The target is a NIPSNAP domain-containing protein from Ktedonobacterales.

Target sequence: MIITHIQYTVRAEYAAENQKYIRRILEDLRTLGRTDIGSSIFVKEDGKTFLHFLFCEHEEAEQTFFQLGSLQAWRTALVESSPEVPLTAPTRLSVVGSTAKLL

Starting nanobody, numbered sequentially along the chain: DVQLVESGGGLVQAGGSLRVSCAASGRAYILPAMGWFRQAPGKEREFVAAIIWSSGRTYYADSVKGRFTISRDSAKNTVYLQMNSLKPEDTAVYYCAAAFNLSSFSEFKASDFDYWGQGTQVTVSS

Backbone model:
Amino acid sequence: MIITHIQYTVRAEYAAENQKYIRRILEDLRTLGRTDIGSSIFVKEDGKTFLHFLFCEHEEAEQTFFQLGSLQAWRTALVESSPEVPLTAPTRLSVVGSTAKLL
Amino acid sequence: DVQLVESGGGLVQAGGSLRVSCAASGRAYILPAMGWFRQAPGKEREFVAAIIWSSGRTYYADSVKGRFTISRDSAKNTVYLQMNSLKPEDTAVYYCAAAFNLSSFSEFKASDFDYWGQGTQVTVSS
Repeated sequence: MIITHIQYTVRAEYAAENQKYIRRILEDLRTLGRTDIGSSIFVKEDGKTFLHFLFCEHEEAEQTFFQLGSLQAWRTALVESSPEVPLTAPTRLSVVGSTAKLL
Repeated sequence: DVQLVESGGGLVQAGGSLRVSCAASGRAYILPAMGWFRQAPGKEREFVAAIIWSSGRTYYADSVKGRFTISRDSAKNTVYLQMNSLKPEDTAVYYCAAAFNLSSFSEFKASDFDYWGQGTQVTVSS
């Protein structure tokens, strides 16, 4: 399993727009209907720091996700919004353990 | 986990042409943009060209516009820089670079690029 993590902080006035882009990404994932791709996205209590987790069974699944037009649109708009803490290259995580299924 | 390997550099006469290639390996599919920078002896690394992977849209430094063409081969995760009408001032080490963060499409700085190749020497003799 491949687990990918992204974190960034948007300007407060951009937070609602960022969530709109995120909802489009999630809609596209649901339309794909893939059981080998999952995503969970959270915002911290400040309302503007976002954490994205991507779960893929293999690299082809990860590649399919990163090629989504809605993901690319989100990334472009985020960069143009001049976030308070910018997006960085995605990091990979290793599973230490889980009490629930990740996919 | 992304590696960039340049090839195709060499010696060429002024007015000639040369094509350099950059093959990306590993998780290359996370990269929305790839490009070329160059560094002449005693100078800072300068932007040459970039291509946006999803759209194929291209960008060029003014000094090479109309002479150089960047292109891609998506199946091979490779970008090419076709350099025509070469001048002695084009002599430099050419570096392939790739970015996860898309910066403004009006400029590309070296600090915007996360991954770099080893460089390939291009020498243009008069």

All structures and binding outcomes here come from computation, and none has been measured.

## Positions 101 and 104

Problem: In the nanobody's CDR3, what happens on changing Asn101 to Gly and Ser104 to Gln?

Solution: Computed binding goes up, and this mutant becomes the incumbent, the design to beat. Asn101 rests against target Leu87 and hydrogen-bonds to its backbone, whereas glycine only grazes it. Gln104 loses serine's faint touch on target Val79, but binder Phe105 now meets target Val79 and Glu80. The loop may be settling differently, though this mutant alone cannot show which change helps.

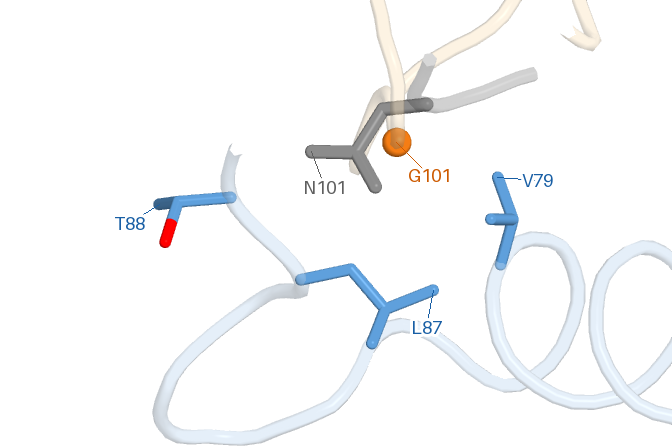
Asn101 to Gly beside target Val79, Leu87 and Thr88, with the old side chain gray, the new one orange and target residues blue. In every panel, a dashed line is a polar contact in that particular model; a bond that most other predictions lack is treated as absent in the text.

## Positions 30 and 100

Problem: How does the incumbent respond to Ile30 to Val in CDR1 together with Phe100 to Leu in CDR3?

Solution: Predicted affinity is lower, and neither change is kept. Binder Ile30 and Phe100 share a largely hydrophobic patch around target Phe66 and Pro90, with the ring also reaching Ile6, Arg75 and Leu87 through Ala89. Both replacements are smaller and may leave it underfilled, but the mutant cannot be placed reliably enough to check.

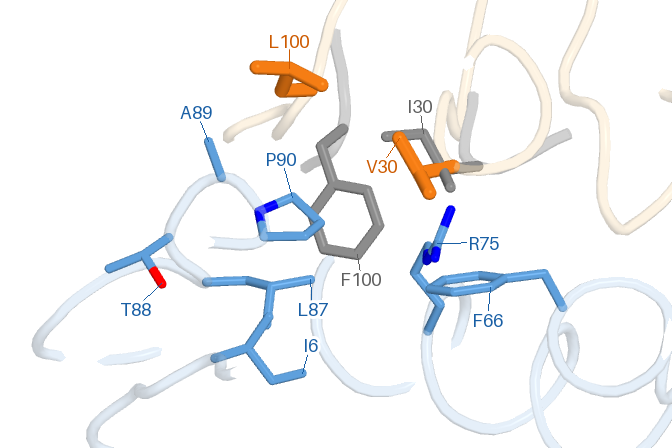
Ile30 to Val and Phe100 to Leu, with target Ile6, Phe66, Arg75, Leu87 and Pro90.

## Positions 27 and 29

Problem: What follows from Arg27 to Ile and Tyr29 to Glu, both in CDR1?

Solution: The pair is predicted to weaken binding greatly and is dropped. In the incumbent, Arg27 forms a salt bridge with target Glu62, and Tyr29 hydrogen-bonds to the same residue. The mutant's position is uncertain, but removing both partners while bringing an acid near Glu62 is a plausible cause.

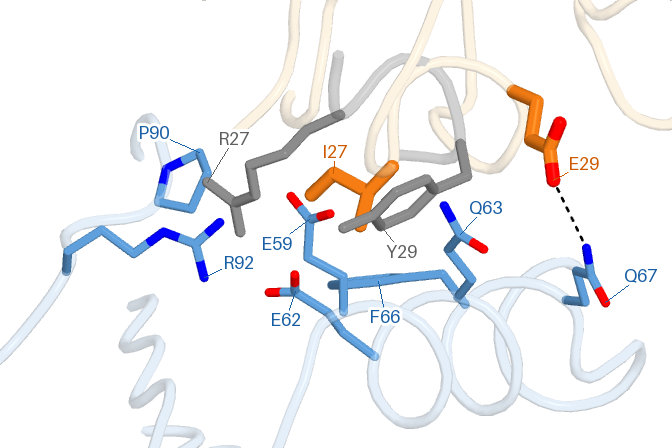
Arg27 to Ile and Tyr29 to Glu near target Glu59, Glu62, Gln63 and Arg92.

## Aspartate at 29

Problem: What does binder Tyr29 to Asp do by itself?

Solution: Computed binding falls sharply, so the incumbent stands. Besides its hydrogen bond, tyrosine lies against Glu62, Gln63 and Phe66 on a target helix. Short, negatively charged aspartate seems ill suited to covering this partly acidic surface, and no dependable complex emerges.

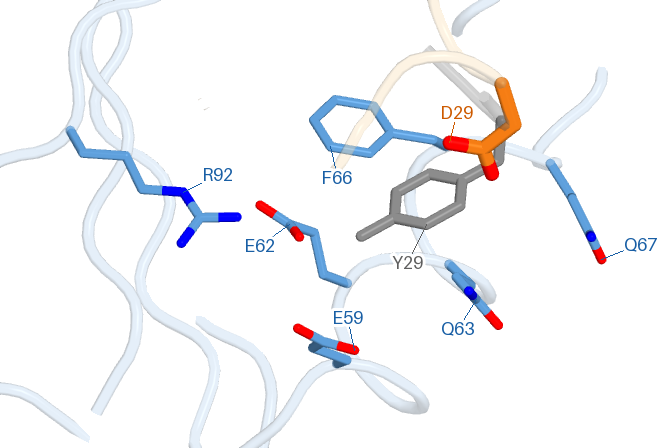
Tyr29 to Asp, with target Glu59, Glu62, Gln63 and Phe66.

## Asparagine at 29

Problem: How does binder Tyr29 to Asn, a neutral amide, compare?

Solution: This mutant is a far poorer predicted binder and is set aside. Its placement is again unresolved. Asparagine can donate hydrogen bonds and carries no charge, so repulsion from target Glu62 cannot be the whole story at this position. Tyrosine's reach and broad ring probably matter.

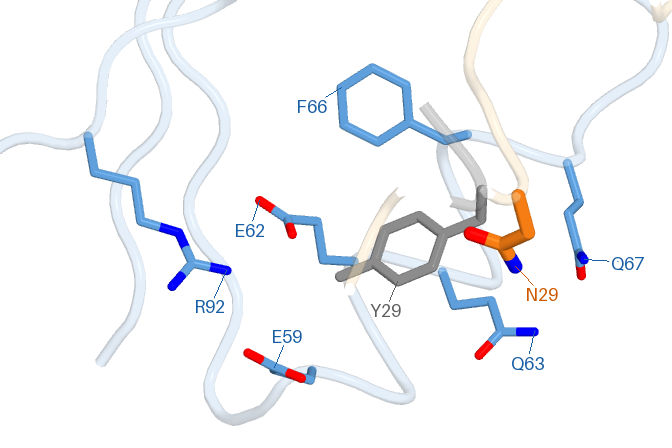
Tyr29 to Asn, laid onto the earlier design's pose near target Glu62, Gln63 and Phe66.

## Arginine at 29

Problem: And what of binder Tyr29 to Arg, which brings a positive charge?

Solution: Predicted affinity is much lower, and tyrosine stays. Arginine could in principle pair with target Glu62, yet the model finds no convincing arrangement. Length and complementary charge apparently cannot replace a rigid ring lying along the helix.

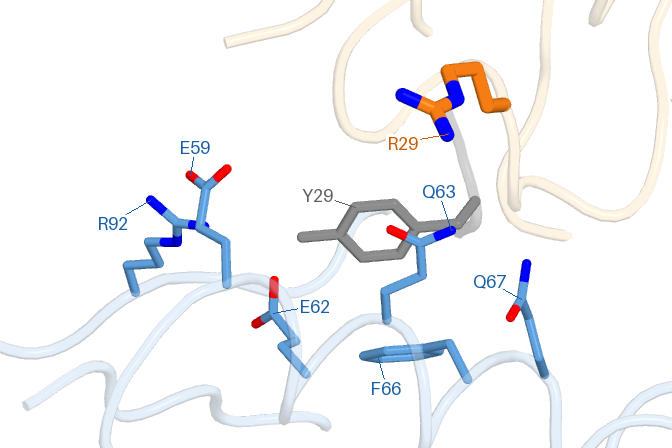
Tyr29 to Arg, overlaid on the earlier design's pose beside target Glu59, Glu62 and Phe66.

## Position 54

Problem: In CDR2, what is the effect of Ser54 to Arg?

Solution: Computed binding is about the same, and the incumbent remains. Serine only brushes target Gln72, while arginine rests against it. The added contact may be too peripheral to repay the cost of restraining a flexible side chain.

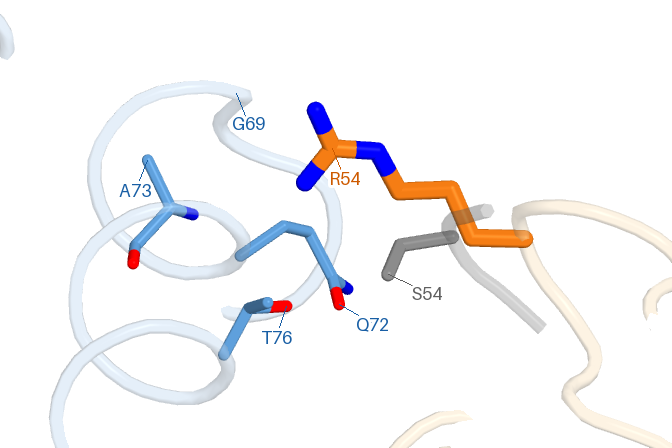
Ser54 to Arg, with target Gly69, Gln72, Ala73 and Thr76.

## Positions 103 and 115

Problem: How do Ser103 to Asn and Tyr115 to Leu fare together in CDR3?

Solution: They are predicted to diminish binding and are not retained. Asn103 presses on target Pro86, which serine only skims, while Leu115 loses tyrosine's light touch on target Ala89. Binder Phe100 also stops leaning on target Ile6, Phe66 and Arg75. Disturbing that ring may be the real cost, although either change could be responsible.

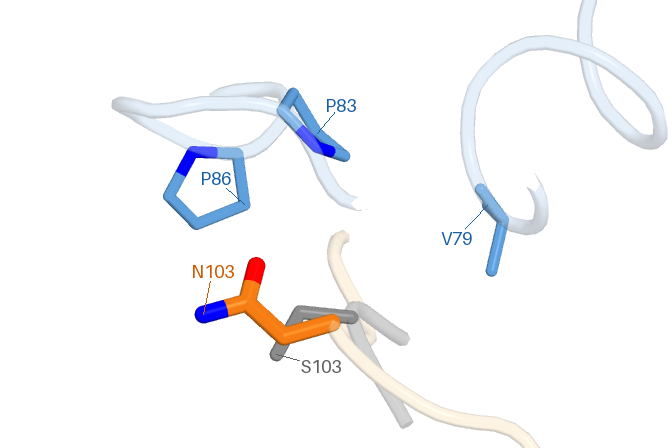
Ser103 to Asn beside target Val79, Pro83 and Pro86.

## Position 27

Problem: What happens when binder Arg27 to Asp reverses a charge in CDR1?

Solution: Computed binding goes down steeply, and arginine is kept. Arg27 lies against target Arg92 despite their like charges, so an acid might seem attractive here. However, aspartate forfeits the salt bridge with target Glu62 and could repel it. With no trustworthy structure for the mutant, this remains an inference.

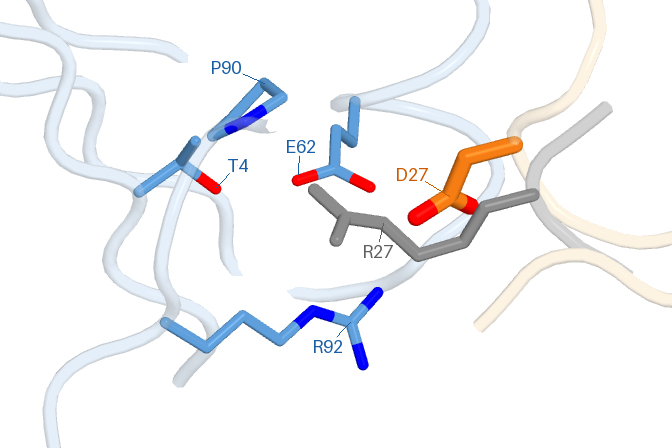
Arg27 to Asp, placed on the earlier design's pose with target Thr4, Glu62, Pro90 and Arg92.

## Positions 101 and 115

Problem: What comes of combining Gly101 to Glu with Tyr115 to Leu in CDR3?

Solution: The result is a poorer predicted binder, with uncertain placement, so the incumbent holds. Binder Gly101 and Tyr115 make only glancing contact with target Leu87 and Ala89, respectively. Glutamate may crowd a nonpolar spot, but Tyr115 to Leu has now appeared in both this and an earlier setback and could also contribute.

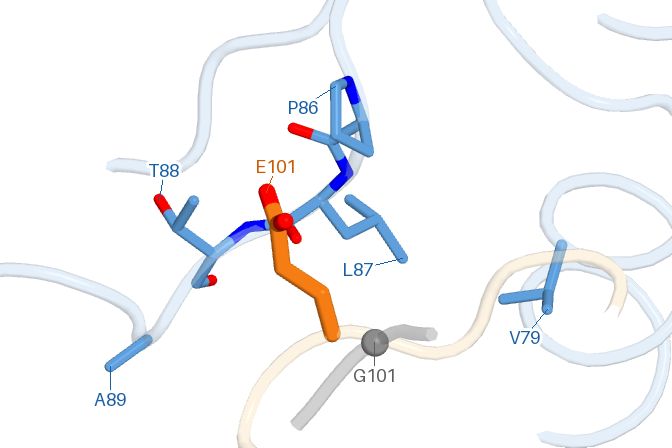
Gly101 to Glu, superimposed on the earlier design's pose near target Val79, Pro86 and Leu87.

## Position 104

Problem: What does Gln104 to Ser, restoring the original CDR3 residue, do?

Solution: It is predicted to boost binding, giving a new incumbent. Glutamine has no lasting contact, whereas serine grazes target Val79, and binder Leu102 now settles against that valine too. Only Asn101 to Gly separates this mutant from the start, so glycine earns the credit for the first gain, perhaps by relieving crowding or letting the loop bend.

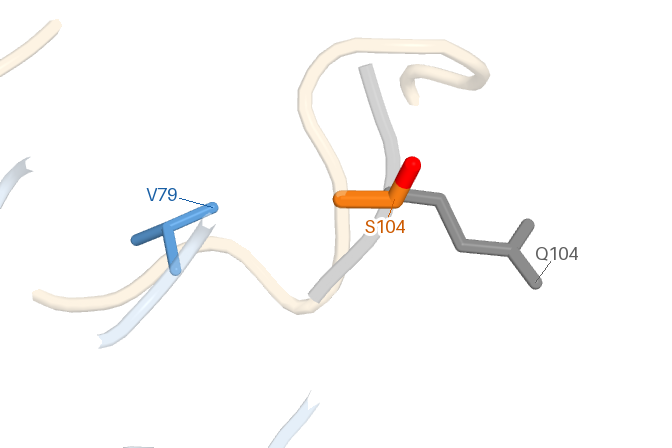
Gln104 to Ser next to target Val79.

## Positions 29 and 114

Problem: How does the nanobody take Tyr29 to Thr in CDR1 with Asp114 to Gly in CDR3?

Solution: Predicted affinity is far lower, and both changes are discarded. The incumbent's Tyr29 covers target Glu62, Gln63 and Phe66, while Asp114 touches target Ala89. The mutant yields no reliable complex. Losing the ring fits the earlier results, but a share for Asp114 to Gly cannot be excluded.

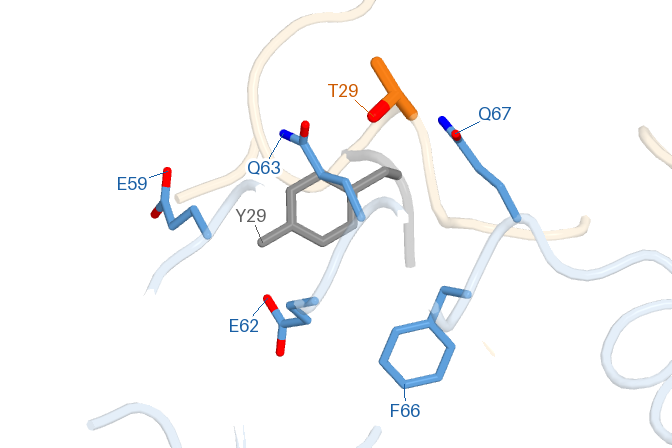
Tyr29 to Thr, with target Glu62, Gln63 and Phe66.

## Position 32

Problem: What is the effect of Pro32 to Phe in CDR1?

Solution: Computed binding goes up markedly, and this mutant takes over as incumbent. Proline contacts only target Arg75, while phenylalanine extends along the same helix to Thr76 and Val79. The ring probably gains by burying nonpolar surface that proline cannot reach. Removing proline may also free the CDR1 backbone.

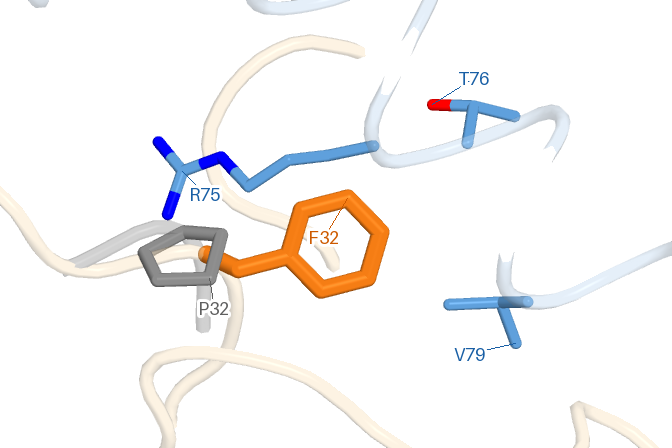
Pro32 to Phe beside target Arg75, Thr76 and Val79.

## Tryptophan at 100

Problem: What happens with Phe100 to Trp, a larger ring in CDR3?

Solution: The change is predicted to weaken binding and is not adopted. Tryptophan keeps phenylalanine's contacts, adds packing against target Trp74 and Arg75, and hydrogen-bonds to the backbone of target Thr88. These contacts do not explain the loss. Strain from the extra bulk is one possibility.

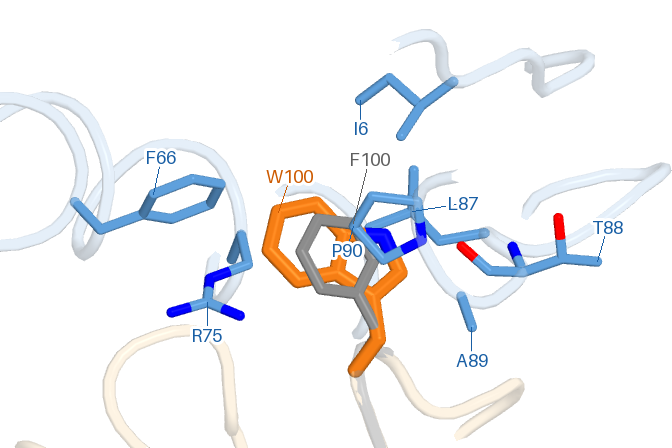
Phe100 to Trp among target Ile6, Phe66, Arg75, Thr88 and Pro90.

## Positions 100 and 101

Problem: How do Phe100 to Tyr and Gly101 to Leu behave together in CDR3?

Solution: Computed binding drops heavily, leaving the incumbent in place. Tyr100 keeps most of the old contacts but loses target Thr88, and Leu101 spreads over target Arg75, Leu78, Val79 and Leu87. Meanwhile, binder Arg27 loses its hydrogen bond to target Thr4 and its packing on Arg92, and binder Ile30 leaves target Pro90. Added bulk may be levering CDR1 away, but the two changes cannot be separated.

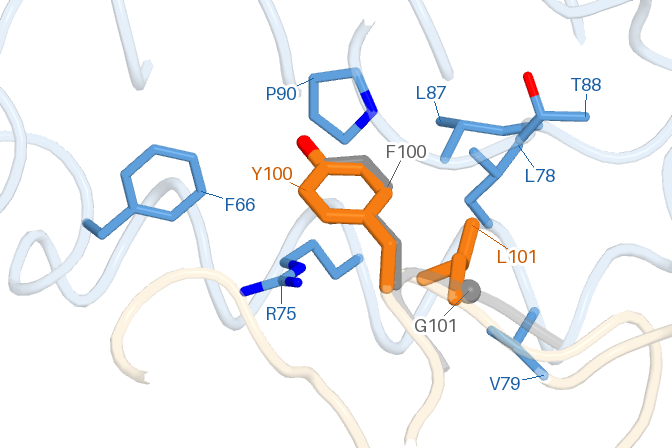
Phe100 to Tyr and Gly101 to Leu, with target Phe66, Arg75, Leu78, Val79 and Leu87.

## Leucine at 100

Problem: What does binder Phe100 to Leu do on its own?

Solution: Predicted affinity is lower, so phenylalanine stays. Leucine retains the backbone hydrogen bond to target Arg75 and still meets Ala89 and Pro90, but loses Ile6, Phe66, Leu87 and Thr88. Binder Arg27 and Ile30 also shed contacts. Taken with the tryptophan result, this suggests a pocket closely matched to phenylalanine.

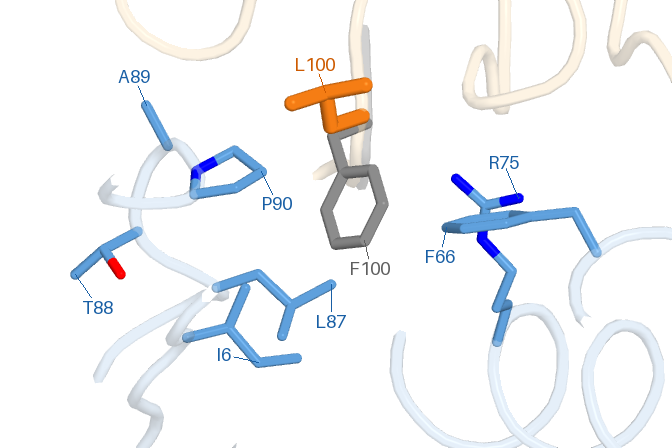
Phe100 to Leu, with target Ile6, Phe66, Leu87, Ala89 and Pro90.

## Positions 29 and 104

Problem: What follows from Tyr29 to Thr in CDR1 paired with Ser104 to Val in CDR3?

Solution: This is a much poorer predicted binder, and it is passed over. The incumbent's Tyr29 hydrogen-bonds to target Glu59 and Glu62 and lies against both, along with Gln63 and Phe66. Threonine reaches only Gln63. Val104 skims target Val79 and Ser82, while binder Ser103 loses target Pro86. The missing ring is the likelier cause, though valine may contribute.

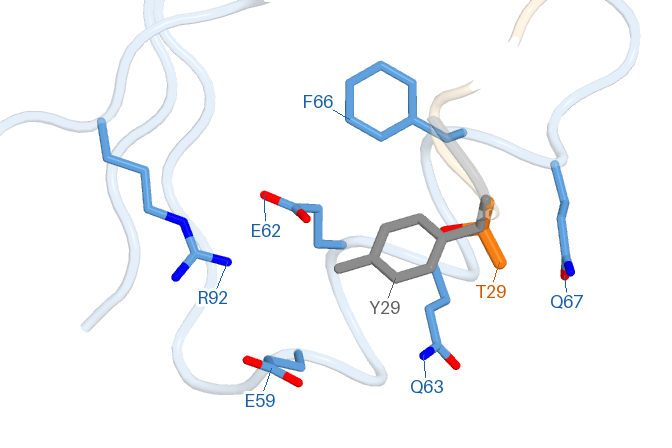
Tyr29 to Thr near target Glu59, Glu62, Gln63 and Phe66.

## Aspartate at 29 with Phe32

Problem: How does Tyr29 to Asp fare now that the nanobody carries Phe32 and Ser104?

Solution: Computed binding goes down, less steeply than before, and the incumbent is unchanged. Aspartate keeps only the contact with target Gln63, loses both hydrogen bonds and sits close to the like-charged target Glu62. The rest of the interface may now cushion the loss enough for the mutant to hold a defined position.

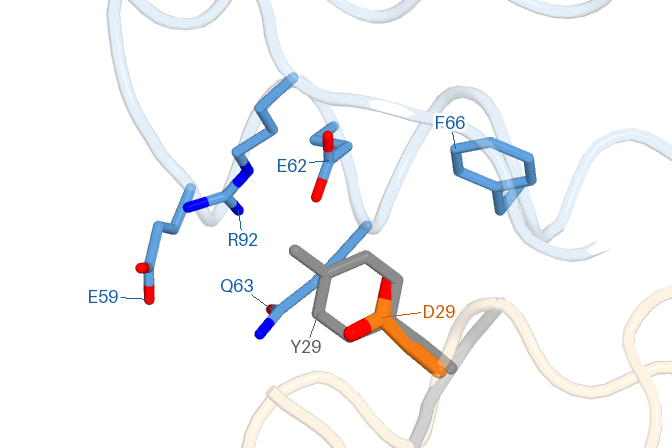
Tyr29 to Asp beside target Glu59, Glu62, Gln63 and Phe66.

## What the predictions favor

The best design carries Pro32 to Phe and Asn101 to Gly. It is a far better predicted binder than the start, with a confidently modelled interface.

Final nanobody: DVQLVESGGGLVQAGGSLRVSCAASGRAYILFAMGWFRQAPGKEREFVAAIIWSSGRTYYADSVKGRFTISRDSAKNTVYLQMNSLKPEDTAVYYCAAAFGLSSFSEFKASDFDYWGQGTQVTVSS

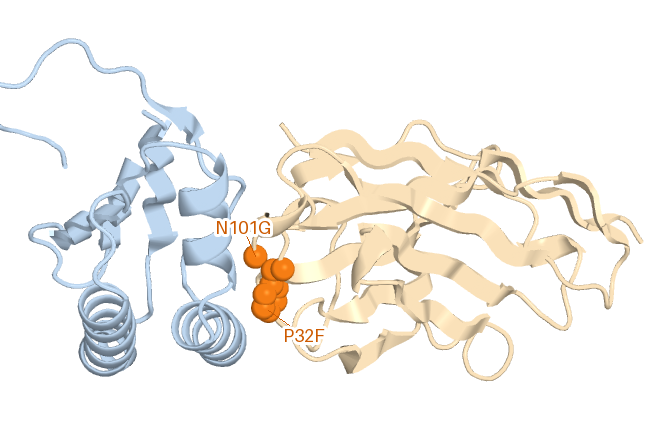
The whole final complex, with the target pale blue, the binder pale orange and side chains that differ from the start as orange spheres.

The predictions favor aromatic rings at three binder positions. Tyr29 covers the target helix from Glu59 to Phe66 and hydrogen-bonds to its glutamates. Phe32 lies across target Arg75, Thr76 and Val79. Phe100 fills the pocket formed by target Ile6, Phe66 and Leu87 through Pro90, with binder Ile30 alongside.

Around these rings, the favored binder residues are Arg27, which pairs with target Glu62, glycine at 101, and serine over glutamine at 104. Binder Leu102 and Phe105 add nonpolar cover on target Val79, while position 54 seems indifferent between serine and arginine.

The predictions argue against acids at binder positions 27 and 29, against giving up the ring at 29, and against a larger or smaller residue at 100. They also suggest caution with bulk at 101. Added contacts alone do not ensure higher predicted affinity, so this target appears to want side chains that fit without displacing their neighbors.